# Nanobody edits against a Longispora anti-sigma factor antagonist

A glutamate on an exposed helix is the most distinctive residue of this site on the anti-sigma factor antagonist from Longispora. Small and nonpolar side chains surround it, and the edge of a β-strand runs alongside. The binder is a nanobody. All structures and changes in binding come from computer prediction, not laboratory measurement.

Target sequence: MTFAVDVADLGGRQILVTVSGEIDYATAPDLRAAISEAIDTLNPTRIRVDLARVTLLDSTGIGILVVAYRISRQMGIDFSVYNQNALVDRVLTAVGVRDLLCPPAAPAQQLVPRSRSTLTDRAEDSAV

Starting nanobody: EVQLVESGGGLVQAGGSLGLSCSASGLVYIITKMGWYRQAPGKQREFVARILNEHVRLYADTVKGRFTISRDNAKNTVYLQMNSLKPEDTAVYYCSSIDINDRQYWGQGTLVTVSS

Backbone model:
């Protein structure tokens, strides 16, 4: 899968960052640039990073997400990551950052812009 | 400095498509980002799309899925392909570029009118 990062302004100062492909040493700088640009251009109060199409996340990519979280927190921006597959979820858990990046806070009404309710990437993605 | 020239604006029926282009000249090697904004009569100028490189693109919610931004670095040209146009897309579209010192440059604008 070709790596890409698309940023969408959802209105209400909420931003969706959709990432596809592998997040590793070669691509992590583009992810960092996308998040930084989104903050500068759209002045958000909330950033969601959708990892549904991410097939690999290595230590460099994890580092970028953690730094983005910490910077966002310092700026008063609510930052979270979601929709990761089981492999990526296990990596985040093993490194000890899952609870930091993927809080269990309210499912937030399934901000399914791609969907309207079509979150739940797996069996439930179709139920919503 | 940098000069930007837009082209491609015009009148199109709702549901139609239109492609815009913007050529940069002058000190083009200092440009890091290129994008599009638009301004409808009586409204503030609003962000439409921006491209940083072949992997990183940003879109306003109102155009995502319908508009596509692309860039040809060899020609220092940015493009905006607009599909499924709606009357609400009627505006003057401005090309924008940002250089390595965060200075922003603007084109003169090109009018896009979408009739219902």
């Amino acid at each position: 899968m070709t790596f890409a990062v698309d940023v969408a302004d959802l209105g209400g100062r909420q931003i969706l960052v959709t990432v596809s492909g592998e997040i590793d040493y070669a691509t992590a700088p583009d992810l960092r640039a996308a998040i930084s640009e989104a903050i500068d251009t759209l002045n958000p109060t909330r950033i969601r990073v959708d990892l549904a199409r991410v097939t690999l996340l290595d230590s460099t990519g994890i580092g970028i997400l953690v730094v983005a979280y910490r910077i966002s927190r310092q700026m008063g921006i609510d930052f979270s990551v979601y929709n990761q597959n089981a492999l990526v979820d296990r990596v985040l858990t093993a490194v000890g950052v899952r609870d930091l990046l993927c809080p269990p806070a309210a499912p937030a009404q399934q901000l399914v812009p791609r969907s309207r309710s079509t979150l739940t990437d797996r069996a439930e993605d179709s139920a919503v | 400095e940098v000069q930007l020239v837009e082209s491609g604006g015009g009148l199109v029926q709702a549901g139609g498509s239109l492609g815009l282009s913007c050529s940069a000249s002058g000190l083009v090697y200092i440009i890091t980002k290129m994008g599009w904004y638009r301004q409808a009569p009586g409204k503030q100028r609003e962000f439409v799309a921006r491209i940083l490189n072949e992997h990183v693109r940003l879109y306003a919610d109102t155009v995502k899925g319908r508009f596509t931004i692309s860039r040809d670095n060899a020609k220092n040209t940015v493009y905006l392909q607009m599909n499924s146009l709606k009357p609400e897309d009627t505006a003057v579209y401005y090309c924008s570029s940002i250089d390595i010192n965060d200075r922003q440059y603007w084109g003169q604008g090109t009018l896009v009118t979408v009739s219902s």

Residues are numbered sequentially along each chain, not by an antibody scheme. In the starting model, the nanobody's Lys33 (CDR1) and Arg50 (CDR2) form salt bridges with that glutamate, target Glu37. Binder residues 55, 57, 59 and 61 make backbone hydrogen bonds along the target strand at Val5, Val7 and Asp9.

## 1. Tyr59Trp

Tyr59Trp, in CDR2, gives a better predicted binder than the starting design and is carried forward. Both residues make backbone hydrogen bonds with target Val7 and Asp9, so the contacts do not explain the gain.

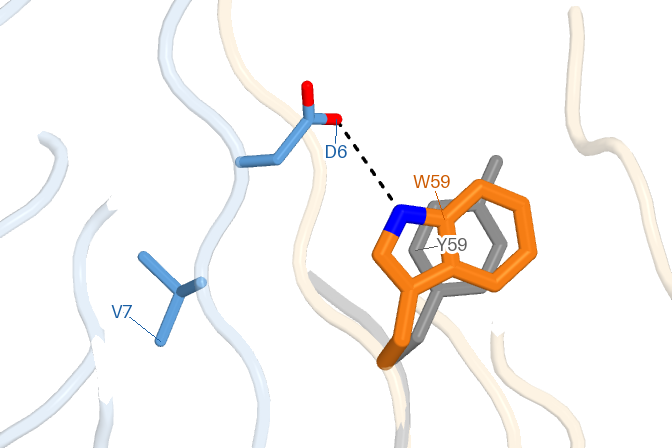
Tyr59Trp beside target Asp6 and Val7, with the old side chain in gray, the new one in orange and target residues in blue. Each close-up shows one of several predicted models, with close polar atoms joined by dashes; a bond that most other predictions lack is treated as absent in the text.

## 2. Val56Ala

With Val56Ala in CDR2, the candidate is a far poorer predicted binder than the best design so far. Valine rests against Asp30 and Ala34 on the target helix, whereas alanine only grazes them and Val5. Removing the valine's methyl groups probably leaves this spot underfilled.

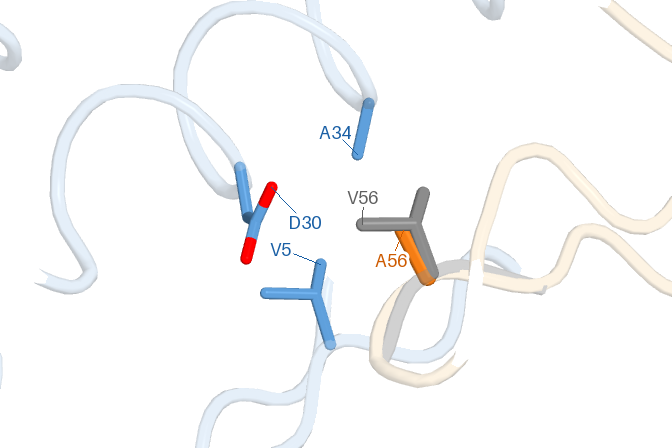
Val56Ala with target Val5, Asp30 and Ala34.

## 3. His55Asn + Val56His

His55Asn + Val56His makes a far poorer predicted binder, with no reliable placement on the target. In the best design so far, His55 of CDR2 lies against target Phe3 and Asp30 and hydrogen-bonds to the backbone of Phe3 and Val5. A histidine ring may crowd the space Val56 fills, but this candidate cannot separate the two edits.

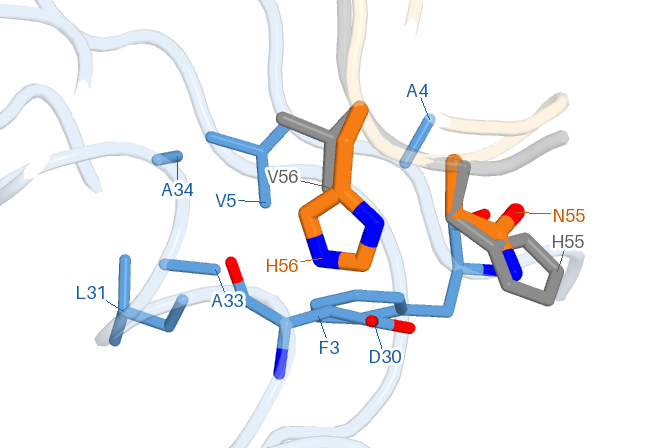
His55Asn + Val56His laid onto the earlier pose, near target Phe3, Val5, Asp30 and Ala34.

## 4. Leu58Asn

The Leu58Asn candidate is a far poorer predicted binder, and its position on the target is uncertain. Leu58 of CDR2 spans the target's strand and helix, touching Val7, Glu37 and Ala38. A shorter, polar amide probably suits this largely nonpolar surface badly.

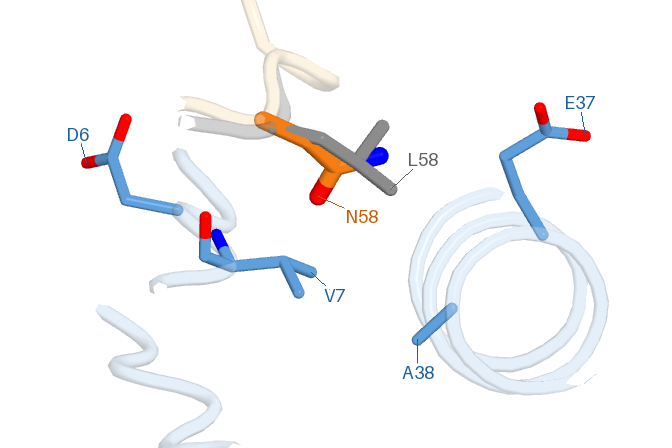
Leu58Asn laid onto the earlier pose, near target Val7, Glu37 and Ala38.

## 5. Leu52Ile + Asn53Phe

Together, the CDR2 edits Leu52Ile + Asn53Phe yield a far poorer predicted binder, without a dependable model of the complex. Leu52 sits against target Ala33 and Glu37, and Asn53 hydrogen-bonds to target Asp30. Phenylalanine's side chain cannot make that bond, and isoleucine branches closer to the backbone than leucine; either change could be responsible.

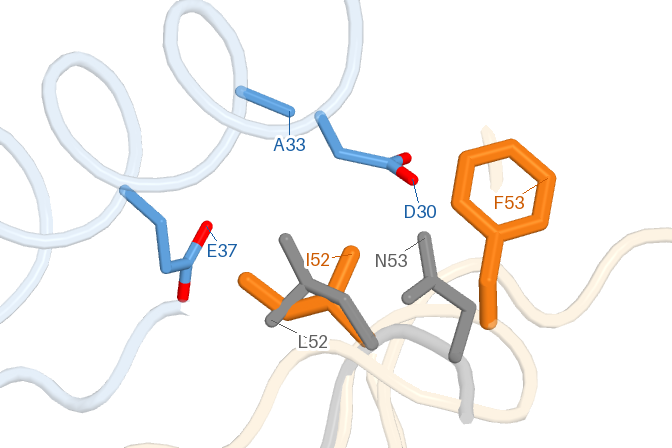
Leu52Ile + Asn53Phe laid onto the earlier pose, near target Asp30, Ala33 and Glu37.

## 6. Val56Lys

Val56Lys produces a far poorer predicted binder that cannot be placed with confidence. Lysine might seem a natural partner for target Asp30, but it gives up valine's compact fit against that residue and Ala34. Together with the alanine result, this suggests that size and shape matter more here than charge.

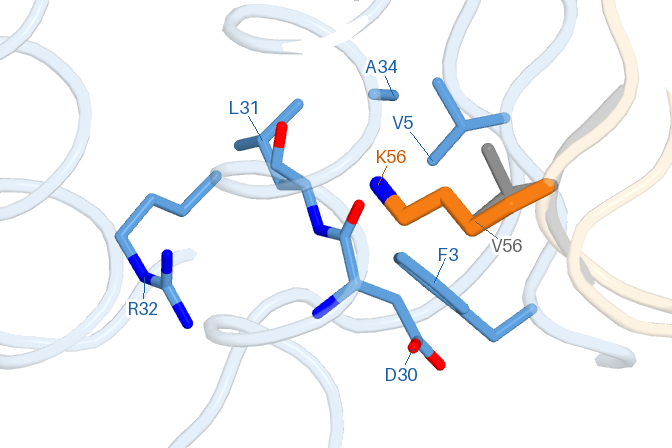
Val56Lys laid onto the earlier pose, near target Val5, Asp30 and Ala34.

## 7. Leu58Lys

Carrying Leu58Lys, the nanobody is a far poorer predicted binder and has no settled binding position. Target Glu37 is close, but already pairs with the binder's Lys33 and Arg50. Another positive charge probably cannot repay the loss of leucine's nonpolar contact with target Val7 and Ala38.

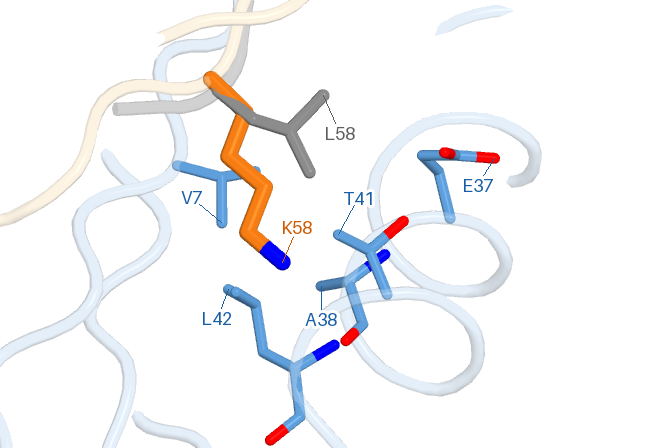
Leu58Lys laid onto the earlier pose, near target Val7, Glu37 and Ala38.

## 8. His55Asn

His55Asn alone is a better predicted binder and joins Trp59 in the best design so far. Asparagine keeps the contact with target Phe3 and the backbone pairing with Val5. It drops histidine's hydrogen bond to the Phe3 backbone but donates one to target Asp30, which histidine only leaned against. That amide–carboxylate bond plausibly explains the gain. The result also points to Val56His as the damaging edit in candidate 3.

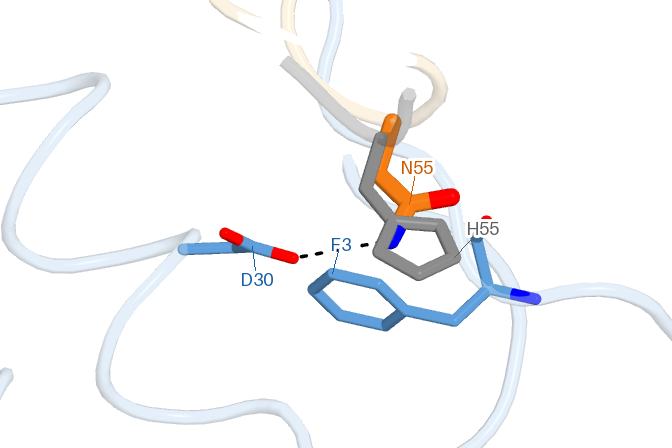
His55Asn with target Phe3 and Asp30.

## 9. Leu58Ile

Leu58Ile results in a far poorer predicted binder. Isoleucine still meets target Val7 and Glu37 but loses Ala38. Since the two side chains are isomers, the position appears to need leucine's shape as well as its nonpolar character.

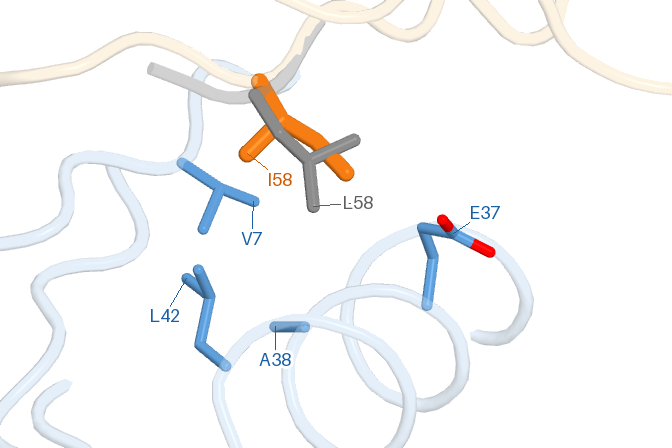
Leu58Ile with target Val7, Glu37, Ala38 and Leu42.

## 10. Lys33Arg

Lys33Arg, in CDR1, leaves predicted binding about the same and is not kept. Arginine preserves both the close contact and the salt bridge with target Glu37, and the binder's Arg50 also settles against that glutamate. Either positive side chain seems adequate.

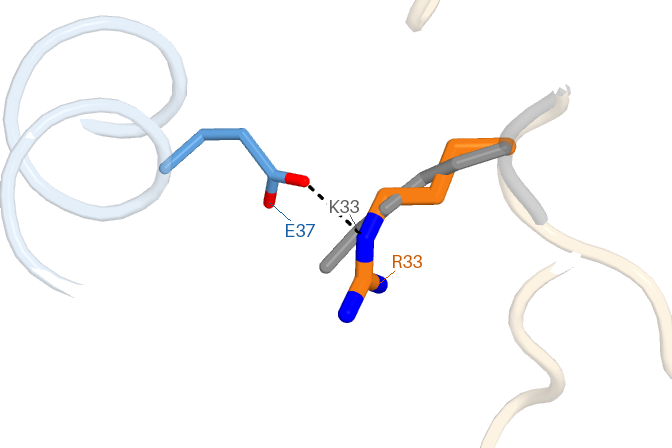
Lys33Arg with target Glu37.

## 11. Val28Thr + Ile30Thr

The CDR1 pair Val28Thr + Ile30Thr gives a better predicted binder, and both edits are carried forward. Neither position touches the target consistently, before or after. The binder's Arg50 lies against target Glu37, but it also does so in candidate 10 without benefit, so the contacts leave the gain unexplained. Polar threonines may suit this loop better than nonpolar side chains, though neither is tested alone.

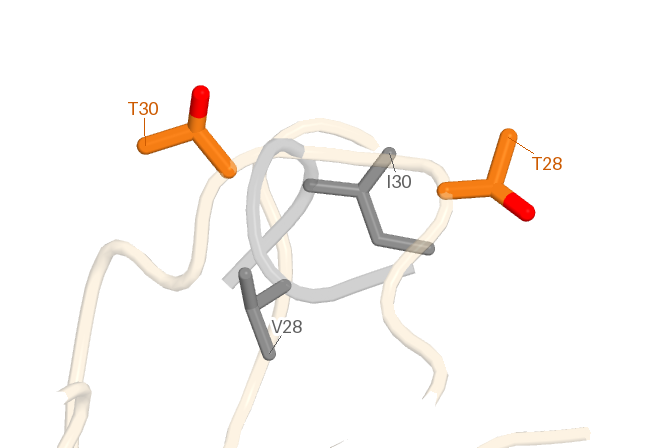
Val28Thr + Ile30Thr, with the old binder laid onto the new pose and no target residue near enough to draw.

## 12. Arg50Ile + Leu52Phe

A far poorer predicted binder results from Arg50Ile + Leu52Phe, and the modelled arrangement is unreliable. Isoleucine cannot reproduce Arg50's salt bridge with target Glu37 or its hydrogen bond to Thr41. Phenylalanine also adds bulk where Leu52 meets target Ala33 and Glu37. Either edit, or both, may account for the loss.

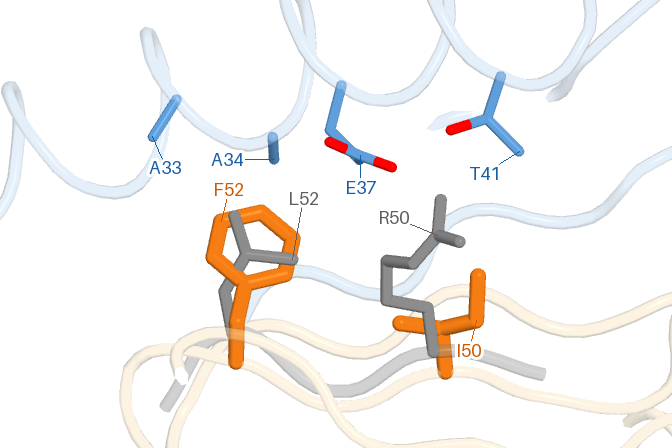
Arg50Ile + Leu52Phe with target Ala33, Glu37 and Thr41.

## 13. Leu58Ile

Leu58Ile, now in the design carrying both threonines, is a poorer predicted binder, though by less than in candidate 9. Isoleucine keeps target Val7 and Glu37 and this time reaches Leu42, but again misses Ala38. The new contact apparently does not make up for the lost one.

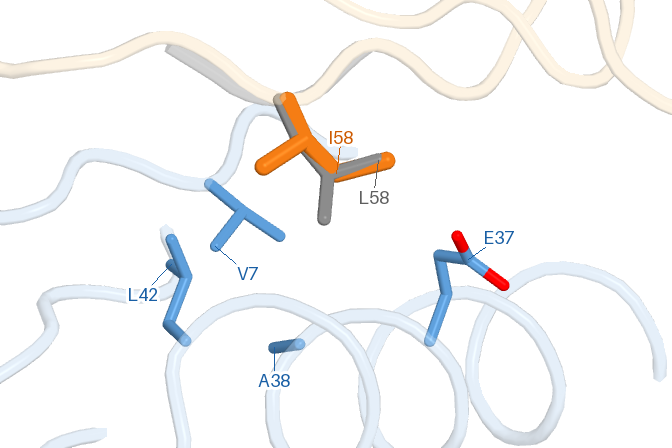
Leu58Ile with target Val7, Glu37, Ala38 and Leu42.

## 14. Leu58Trp

With Leu58Trp, the design is a far poorer predicted binder and lacks a trustworthy docked position. Tryptophan is largely nonpolar, but its rigid indole is probably too big for the space leucine occupies among target Val7, Glu37 and Ala38.

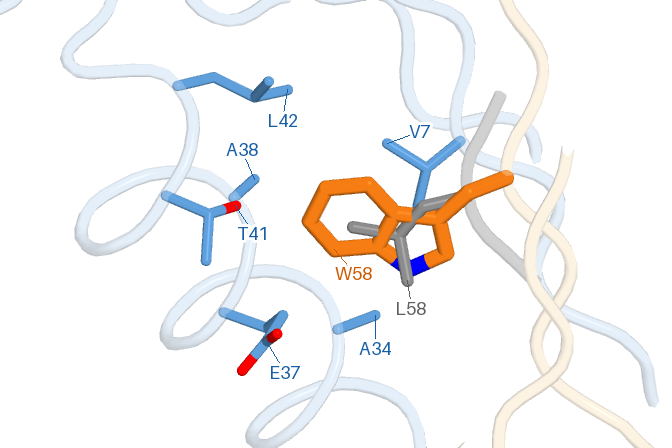
Leu58Trp with target Val7, Glu37, Ala38 and Leu42.

## 15. Asn53His + Val56Tyr

Combining Asn53His + Val56Tyr creates a far poorer predicted binder whose placement is unresolved. The edits replace both the amide that bonds to target Asp30 and the valine that rests on Asp30 and Ala34. Crowding by tyrosine would agree with the other enlargements at position 56, but histidine may contribute too.

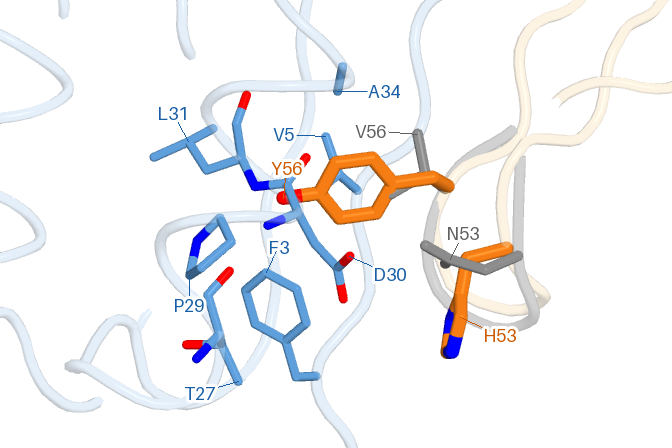
Asn53His + Val56Tyr laid onto the earlier pose, near target Val5, Asp30 and Ala34.

## 16. Leu58Met

Leu58Met is a poorer predicted binder than the best design so far. Methionine retains target Val7 and Glu37 and extends to Thr41 and Leu42, yet, like isoleucine, loses Ala38. A close fit at that alanine seems to matter more than wider reach.

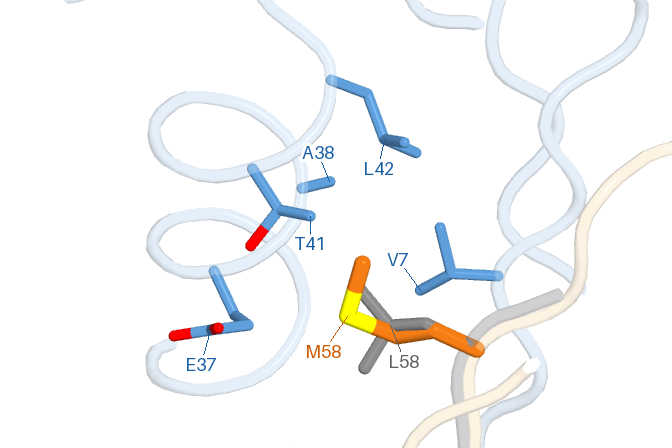
Leu58Met with target Val7, Glu37, Ala38, Thr41 and Leu42.

## Final design and site preferences

The best design overall is candidate 11, carrying Val28Thr + Ile30Thr + His55Asn + Tyr59Trp. It is a far better predicted binder than the starting nanobody, and its interface is modelled with confidence.

Final nanobody: EVQLVESGGGLVQAGGSLGLSCSASGLTYTITKMGWYRQAPGKQREFVARILNENVRLWADTVKGRFTISRDNAKNTVYLQMNSLKPEDTAVYYCSSIDINDRQYWGQGTLVTVSS

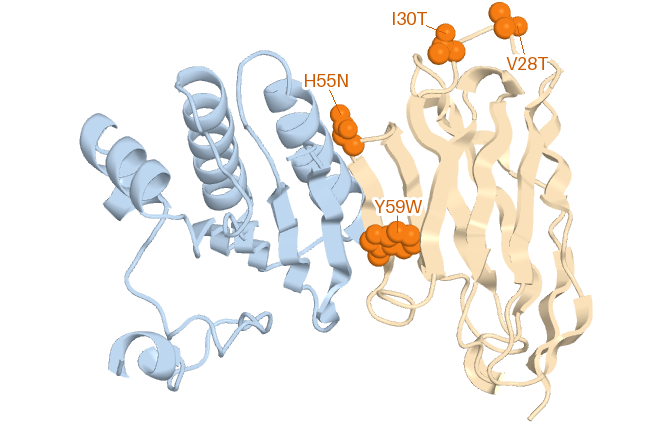
The final complex, with the target in pale blue, the binder in pale orange and the side chains that differ from the start as orange spheres.

The predictions favor a nanobody that pairs its backbone with the target strand through positions 55, 57, 59 and 61 while gripping the adjacent helix. Around target Glu37, they favor lysine or arginine at binder position 33, with Arg50 and Leu52 retained. At target Asp30, they favor asparagine at 55, alongside Asn53. Binder positions 50, 52 and 53 change only in paired edits, so their individual needs are less certain. The framework's Phe47, never edited, covers target Thr41 and Leu42. Trp59 and the threonine pair at 28 and 30 help for reasons the contacts do not reveal.

The clearest predicted preference is for closely fitted nonpolar side chains: Val56 against target Asp30 and Ala34, and Leu58 against target Val7, Glu37 and Ala38. At these two positions, the predictions argue against smaller side chains, bulky rings and polar or charged groups, and at 58 even against isoleucine or methionine.